# Fitting a helical minibinder to a NUDIX hydrolase

A tyrosine sat in a loop beside the β-strands of the target, a NUDIX hydrolase from an unclassified Okeania. It offered a binder two kinds of contact: an aromatic ring to lean on and a backbone available for hydrogen bonds. The binder facing it was a helical protein of 86 residues.

Target sequence: MPGRDYRKSVNDKNNKADFKVGVDNVIFSVDTQQNRLLVLLVMREKEPFINYWSLPGTLVIQGESLEAAAYRILAEKIKVKNLYLEQLYSFGGPERDPRESIYNCRYLSVSYFALVKHQKQQDYIQFYCVI

Starting binder: NKLSDMLDEVLERIARQVEKNDFDDDEEEQILSIFKKAFKIAKKIAKEYFDDFDEEDEDEFEDDFDEFLNKLFNLLVVILLKLKSQ

Every structure and outcome described here was predicted by computation, and none was measured in an assay. Each variant was made from the running best, initially the starting binder, and compared with it. All mutations were in the binder.

## Helix 4 and the target's Tyr89

The first variant combined E67K, N70G and S85N in helix 4. The binder's Asn70 had rested against the target's Tyr89, while Glu67 and Ser85 had no steady partners. Predicted binding was essentially unchanged, so the starting design stayed. Lys67 now met the target's Tyr89 and Asn85 its Tyr52, but Gly70 only grazed the surface, so gains and losses may have cancelled.

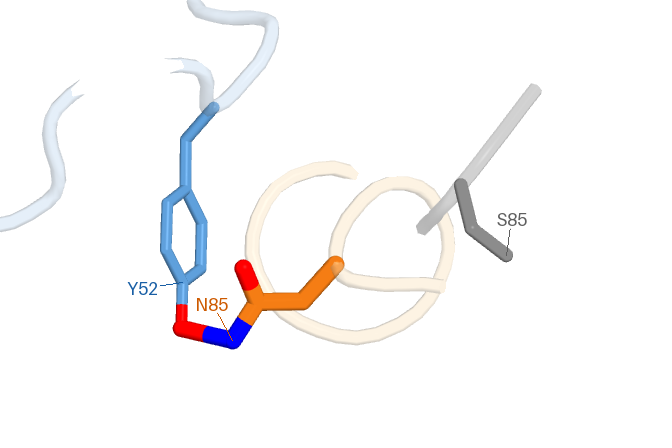
S85N beside the target's Tyr52, with the old binder laid onto the new pose, the old side chain gray, the new one orange and the target residue blue. Dashes in these pictures mark polar contacts in a single prediction; only those that persist from model to model count as bonds in the text.

## Helix 1 and the target's loops

N21I replaced a helix 1 asparagine that hydrogen-bonded to the backbone of the target's Tyr84. The variant underperformed in silico and could not be placed reliably on the target. An isoleucine side chain cannot form that bond, which may have mattered in this particular background.

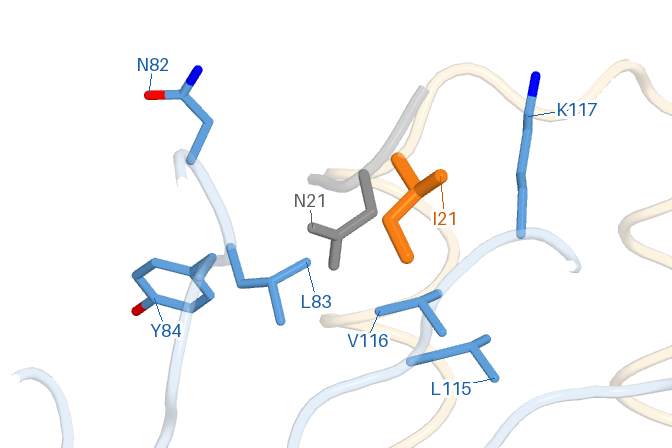
N21I among the target's Tyr84, Leu115 and Lys117.

L7I and K20R came together in helix 1, where Leu7 had no lasting target contact and Lys20 lay against the target's Tyr84. The result was a poorer predicted binder. Its pose was uncertain, leaving no contacts to explain why two conservative mutations carried a cost.

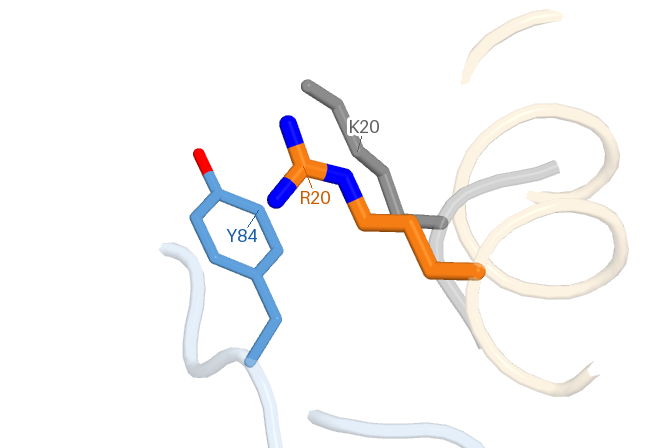
K20R next to the target's Tyr84.

L76A shortened a helix 4 leucine that touched Val130 in a target loop. The mutation was computed to be unfavorable. No dependable pose emerged, but the loss of nonpolar surface was a plausible cause, since alanine keeps only a methyl group.

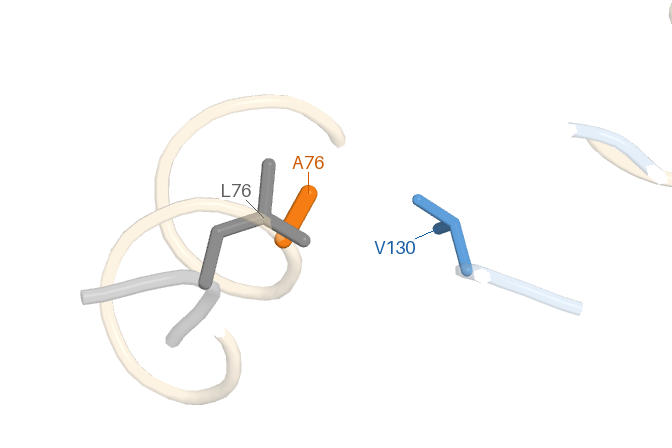
L76A near the target's Val130.

The next variant carried Q17M, F23Q and D66M. The binder's Gln17 had hydrogen-bonded to the target backbone at Tyr84 and Leu115, Phe23 had covered the target's Leu115, Val116 and Lys117, and Asp66 had no regular partner. The computed effect was neutral, and the variant was set aside. With its placement unresolved, there was no telling why replacing two well-connected residues made so little difference.

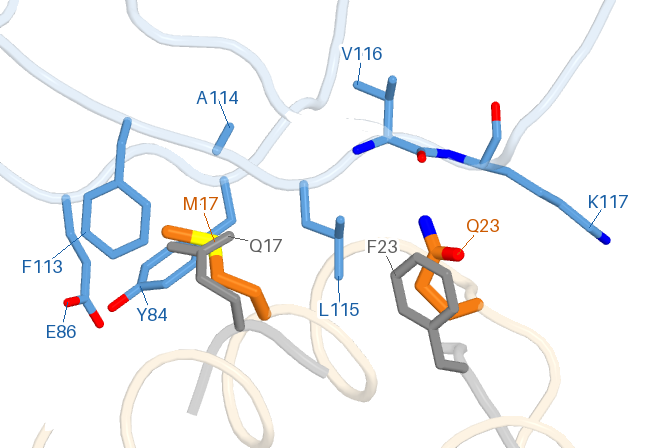
Q17M and F23Q with the target's Tyr84, Phe113, Leu115 and Lys117.

## Helix 4 along the strands

N70W put a tryptophan in place of the asparagine touching the target's Tyr89. It drew about level with the running best in silico and was not kept. The pose was too uncertain to show whether the large ring found a partner.

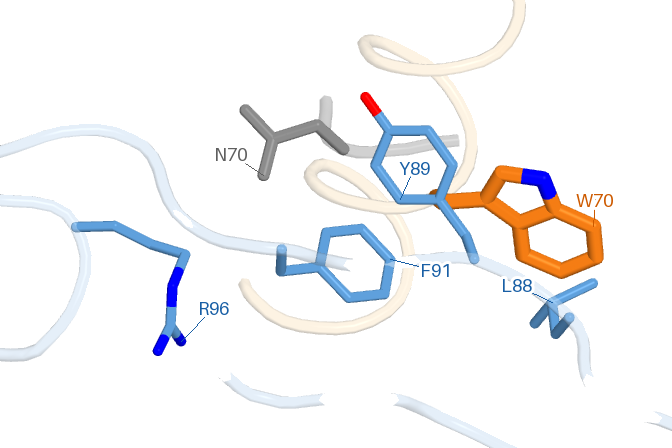
N70W near the target's Leu88, Tyr89 and Phe91, with the variant laid onto the earlier design's pose.

N70G and S85N returned, this time with K84Q. Beforehand, the binder's Asn70 touched the target's Tyr89, Lys84 only brushed its Tyr52, and Ser85 had no steady contact. This variant outperformed the starting design in silico and became the running best, carrying all three mutations forward.

The pose shifted, and Gln84 settled against the target's Trp53 and Tyr128, while Gly70 made only glancing contact and Asn85 none that lasted. The binder's Ile34, Phe73 and Leu80 gained packing with the target's Val30, Phe28 and Val39, respectively, although Arg13 lost its salt bridge to the target's Glu86. Better nonpolar seating probably outweighed that loss. K84Q was the only newcomer among the mutations, but it was never tested alone.

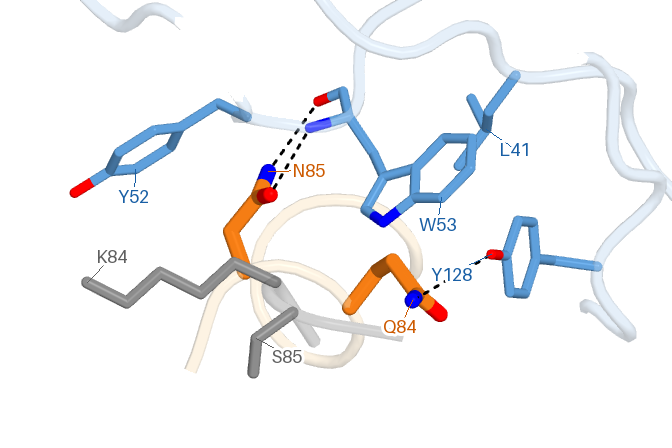
K84Q and S85N by the target's Tyr52, Trp53 and Tyr128, with the old binder laid onto the new pose.

E67K was then paired with L80A. Glu67 had skimmed the target's Tyr89, and Leu80 had pressed against its Val39 and Tyr128. The pair was computed to be favorable, and both mutations entered the running best.

Lys67 lay against the target's Tyr89, a suitable partner because an aromatic ring can accommodate both lysine's hydrocarbon stem and its positive charge. Ala80 made only light contacts, but the binder's Val77 reached the target's Val26, Asn85 met its Trp53, and the Arg13 salt bridge returned. A smaller residue at position 80 may have let the helix settle, though neither mutation could be credited separately.

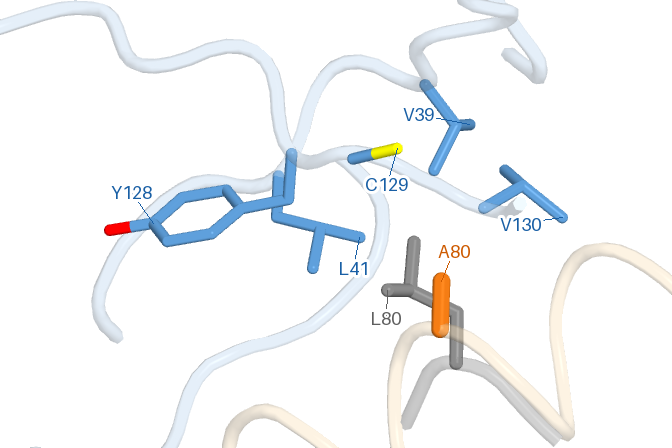
L80A with the target's Val39, Leu41, Tyr128 and Val130.

L69Y and G70K enlarged two neighbors: Leu69, which contacted the target's Leu88, and Gly70, which hardly reached its Leu88, Tyr89 and Phe91. The variant was a far poorer predicted binder. Tyr69 kept the leucine's partner and Lys70 met the target's Tyr89, but Lys67 lost that ring and Arg13 left the target's Phe113. The lysines may have competed for one tyrosine, or Tyr69 may have crowded the interface.

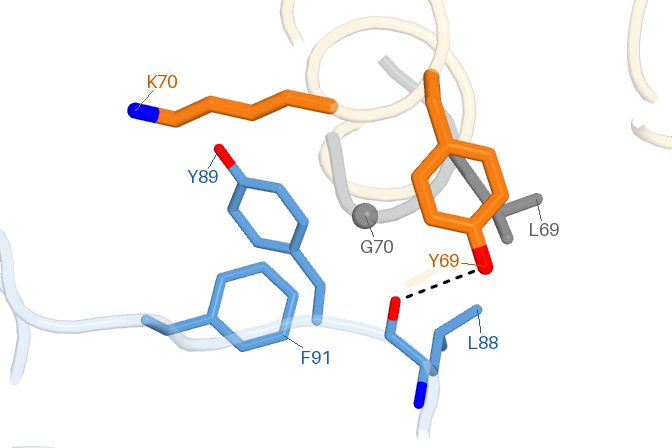
G70K and L69Y facing the target's Leu88, Tyr89 and Phe91.

## Around the target's Phe113 and Leu115

R13Y, Q30N and F73T altered three helices at once. Arg13 had formed a salt bridge with the target's Glu86, bonded to its Gln87 backbone and touched its Phe113. Gln30 had met the target's Thr32, and Phe73 had nestled among its Phe28, Leu88 and Phe113. The combination underperformed badly in silico and gave no trustworthy pose. Removing both a charge pair and an aromatic anchor was a likely cause.

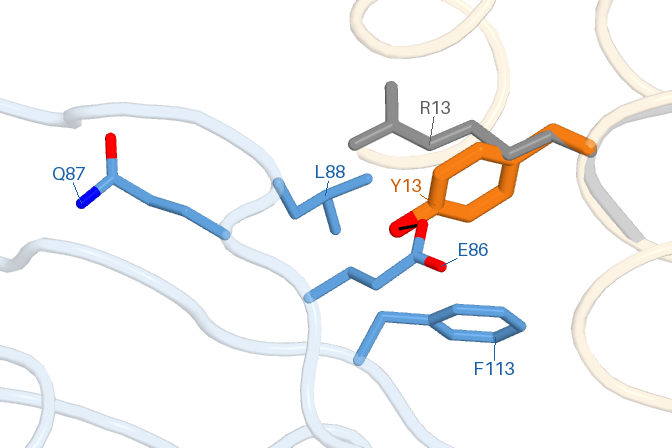
R13Y beside the target's Glu86, Gln87 and Phe113.

N21Y and L81Y introduced two tyrosines. In this running best, Asn21 bonded to the backbone of the target's Leu115, and Leu81 rested on its Leu41 and Ser54. The mutations were computed to be strongly unfavorable. The binding geometry was unresolved, though either ring might have been too large for its site.

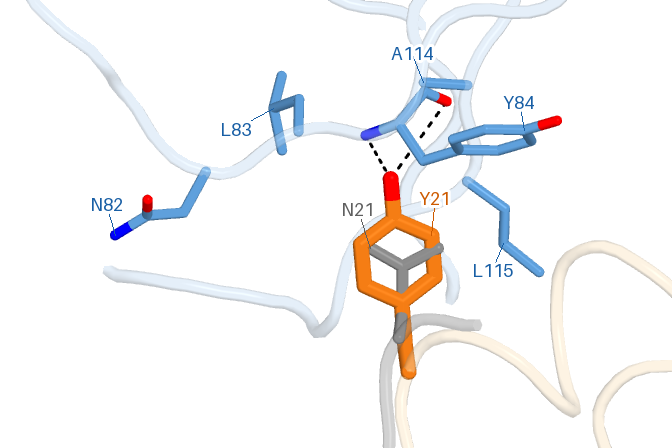
N21Y near the target's Tyr84, Ala114 and Leu115.

Another variant joined N21H, D22E and I31W. Asn21 had bonded to the target's Leu115 backbone, the backbone of Asp22 to its Lys117, and Ile31 had fitted against its Val30 and Leu115. A much poorer predicted binder resulted, with no reliable placement. Tryptophan may have overfilled a space suited to isoleucine, but the other mutations could also have contributed.

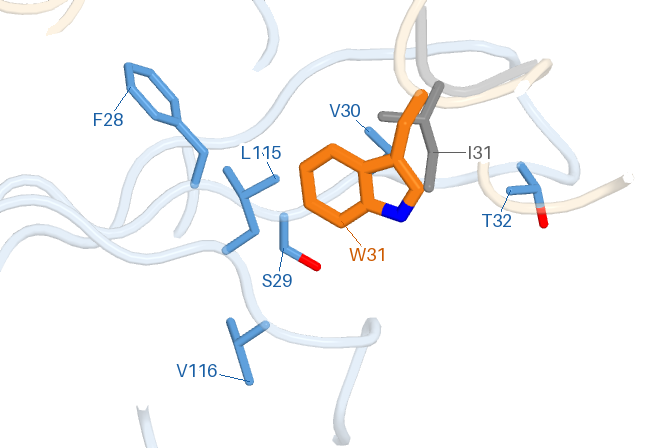
I31W among the target's Phe28, Val30 and Leu115.

## The rim at the target's Cys129 and Val130

L83K placed a charge near the end of helix 4, where the binder's Leu83 had only grazed the target's Cys129. It outperformed the running best by a wide margin in silico and was carried forward.

Lys83 itself scarcely reached the target's Val130, so direct contact did not explain the gain. Elsewhere, Asn21 added a bond to the target's Tyr84 backbone, Asp24 formed a salt bridge with its Lys117, and Leu81 met its Trp53. Meanwhile, Arg13 left the target's Phe113, and Asp22 lost its backbone bond. Lysine may have suited a largely exposed position better than leucine, indirectly favoring this arrangement.

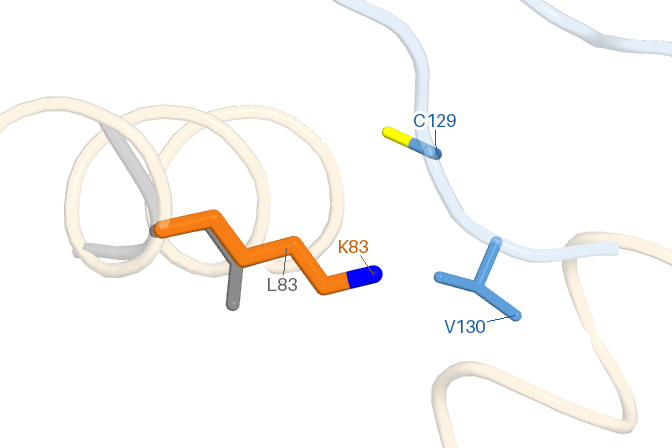
L83K alongside the target's Cys129 and Val130.

## Between the target's Tyr84 and Lys117

E9R, N21I and F23Y were tried together. Glu9 had no steady partner, Asn21 bonded to the target backbone at Tyr84 and Leu115, and Phe23 covered the target's Leu115, Val116 and Lys117. Predicted binding held about steady, and the running best stayed. Ile21 now packed against the stretch Phe23 had covered, Tyr23 touched only the target's Lys117, and Asp24 lost its salt bridge. New packing may have offset the lost polar contacts here, although N21I alone had been unfavorable in the starting design.

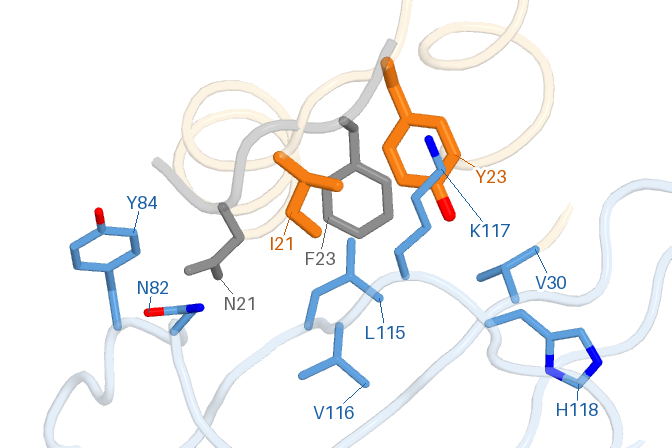
N21I and F23Y with the target's Tyr84, Leu115, Val116 and Lys117.

F23Y appeared again with R13L and K20R. Arg13 had paired with the target's Glu86, Lys20 had leaned on its Tyr84, and Phe23 had spanned its Leu115 to Lys117. This set was computed to be unfavorable. Leu13 traded the salt bridge for contact with the target's Phe113, Arg20 stayed on its Tyr84, and Tyr23 kept only its Lys117. The binder also lost the Asp24 salt bridge and Asn21's bond to the target's Tyr84, so a thinner polar network was one possible cause.

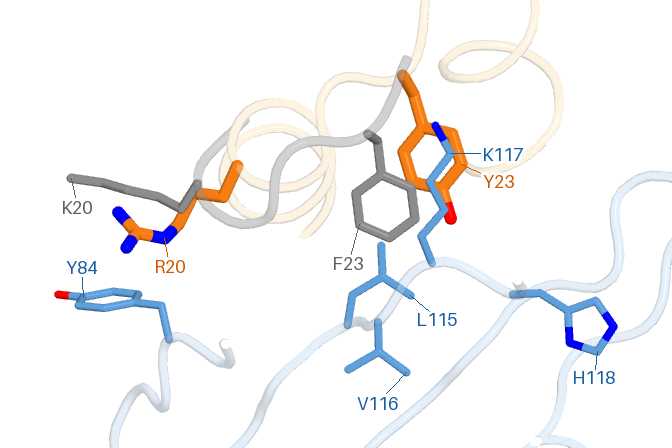
F23Y and K20R near the target's Tyr84, Leu115 and Lys117.

K20R alone changed just the lysine lying on the target's Tyr84. It underperformed in silico, as had both combinations containing it. Arg20 kept the ring contact and Asp22 regained its backbone bond to the target's Lys117, but the same Asn21 and Asp24 interactions disappeared. Arginine's broader tip may have disturbed the local fit. Those losses were an incomplete explanation, however, since the E9R, N21I and F23Y variant had tolerated them.

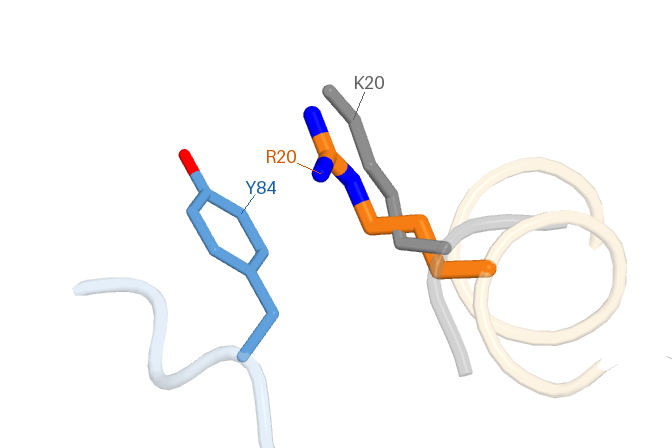
K20R against the target's Tyr84.

## Packing along helices 4 and 1

A80G removed a methyl group that lightly touched the target's Val39, Leu41 and Cys129. This produced a far poorer predicted binder. Gly80 had no lasting contact, Leu81 left the target's Ser54, and Asn85 lost a bond to its Trp53 backbone. Because glycine favors helices much less than alanine does, this end of helix 4 may have loosened.

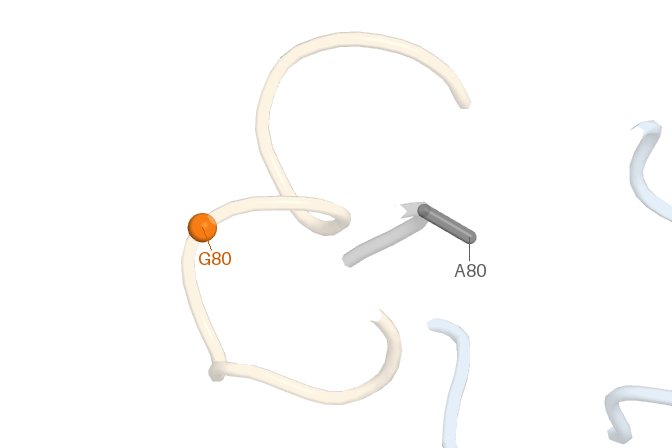
A80G, with the old binder laid onto the new pose and no target residue close enough to be drawn.

Q17W, K67M and K83I made three polar positions more hydrophobic. Gln17 had bonded to the target backbone at Tyr84 and Leu115, Lys67 had rested on the target's Tyr89, and Lys83 had brushed its Val130. The variant underperformed in silico. Trp17 lay against the target's Tyr84, Glu86 and Phe113 without those bonds, Met67 retained its predecessor's partner, and Ile83 had none. Lys20 gained a hydrogen bond to the target's Tyr84, but Asn21 lost its own, and Asp24 and Lys37 parted from the target's Lys117 and Ile131. Lost polar bonds or the return of a nonpolar residue at position 83 could have been responsible.

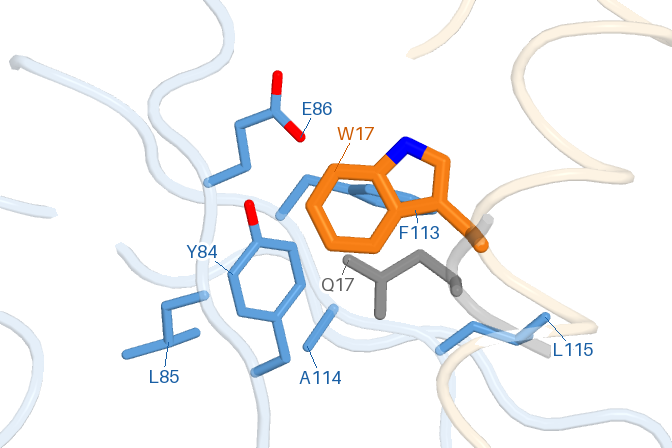
Q17W among the target's Tyr84, Glu86, Phe113 and Leu115.

## The whole interface

The best design overall was the variant that introduced L83K. It carried E67K, N70G, L80A, L83K, K84Q and S85N, and was a far better predicted binder than the start, with a confidently modelled interface.

Final binder: NKLSDMLDEVLERIARQVEKNDFDDDEEEQILSIFKKAFKIAKKIAKEYFDDFDEEDEDEFEDDFDKFLGKLFNLLVVIALKKQNQ

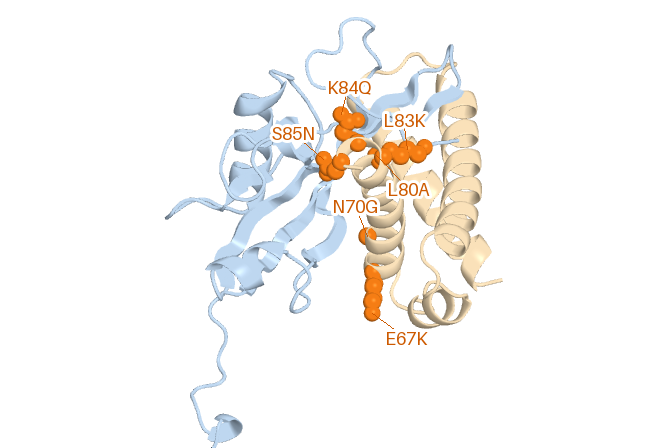
The whole final complex, with the target pale blue, the binder pale orange and the side chains that differ from the start as orange spheres.

The predictions favored a nonpolar center. The binder's Ile31, Ile34 and Phe35 covered the patch formed by the target's Phe28, Val30, Leu37 and Leu115, with binder Phe23 alongside. From helix 4, Leu69, Phe73, Leu76, Val77 and Leu81 extended that packing across the strands.

Around this center, they favored polar side chains of the appropriate reach. The binder's Gln17 and Asn21 offered amides to the target backbone at Tyr84 and Leu115. Arg13 and Arg16 paired with the target's Glu86, and Asp24 with its Lys117. Lys20 and Lys67 lay on the target's Tyr84 and Tyr89, while Gln84 and Asn85 met its Trp53.

Single mutations gave the clearest advice for the binder: the predictions preferred lysine to leucine at 83, lysine to arginine at 20, leucine to alanine at 76, and alanine to glycine at 80. The preference for asparagine over isoleucine at 21 appeared to depend on context. Less certainly, because the mutations came in groups, the predictions argued against aromatic replacements at 21, 31, 69 and 81, a lysine at 70 near Lys67, and giving up Arg13 or Phe73.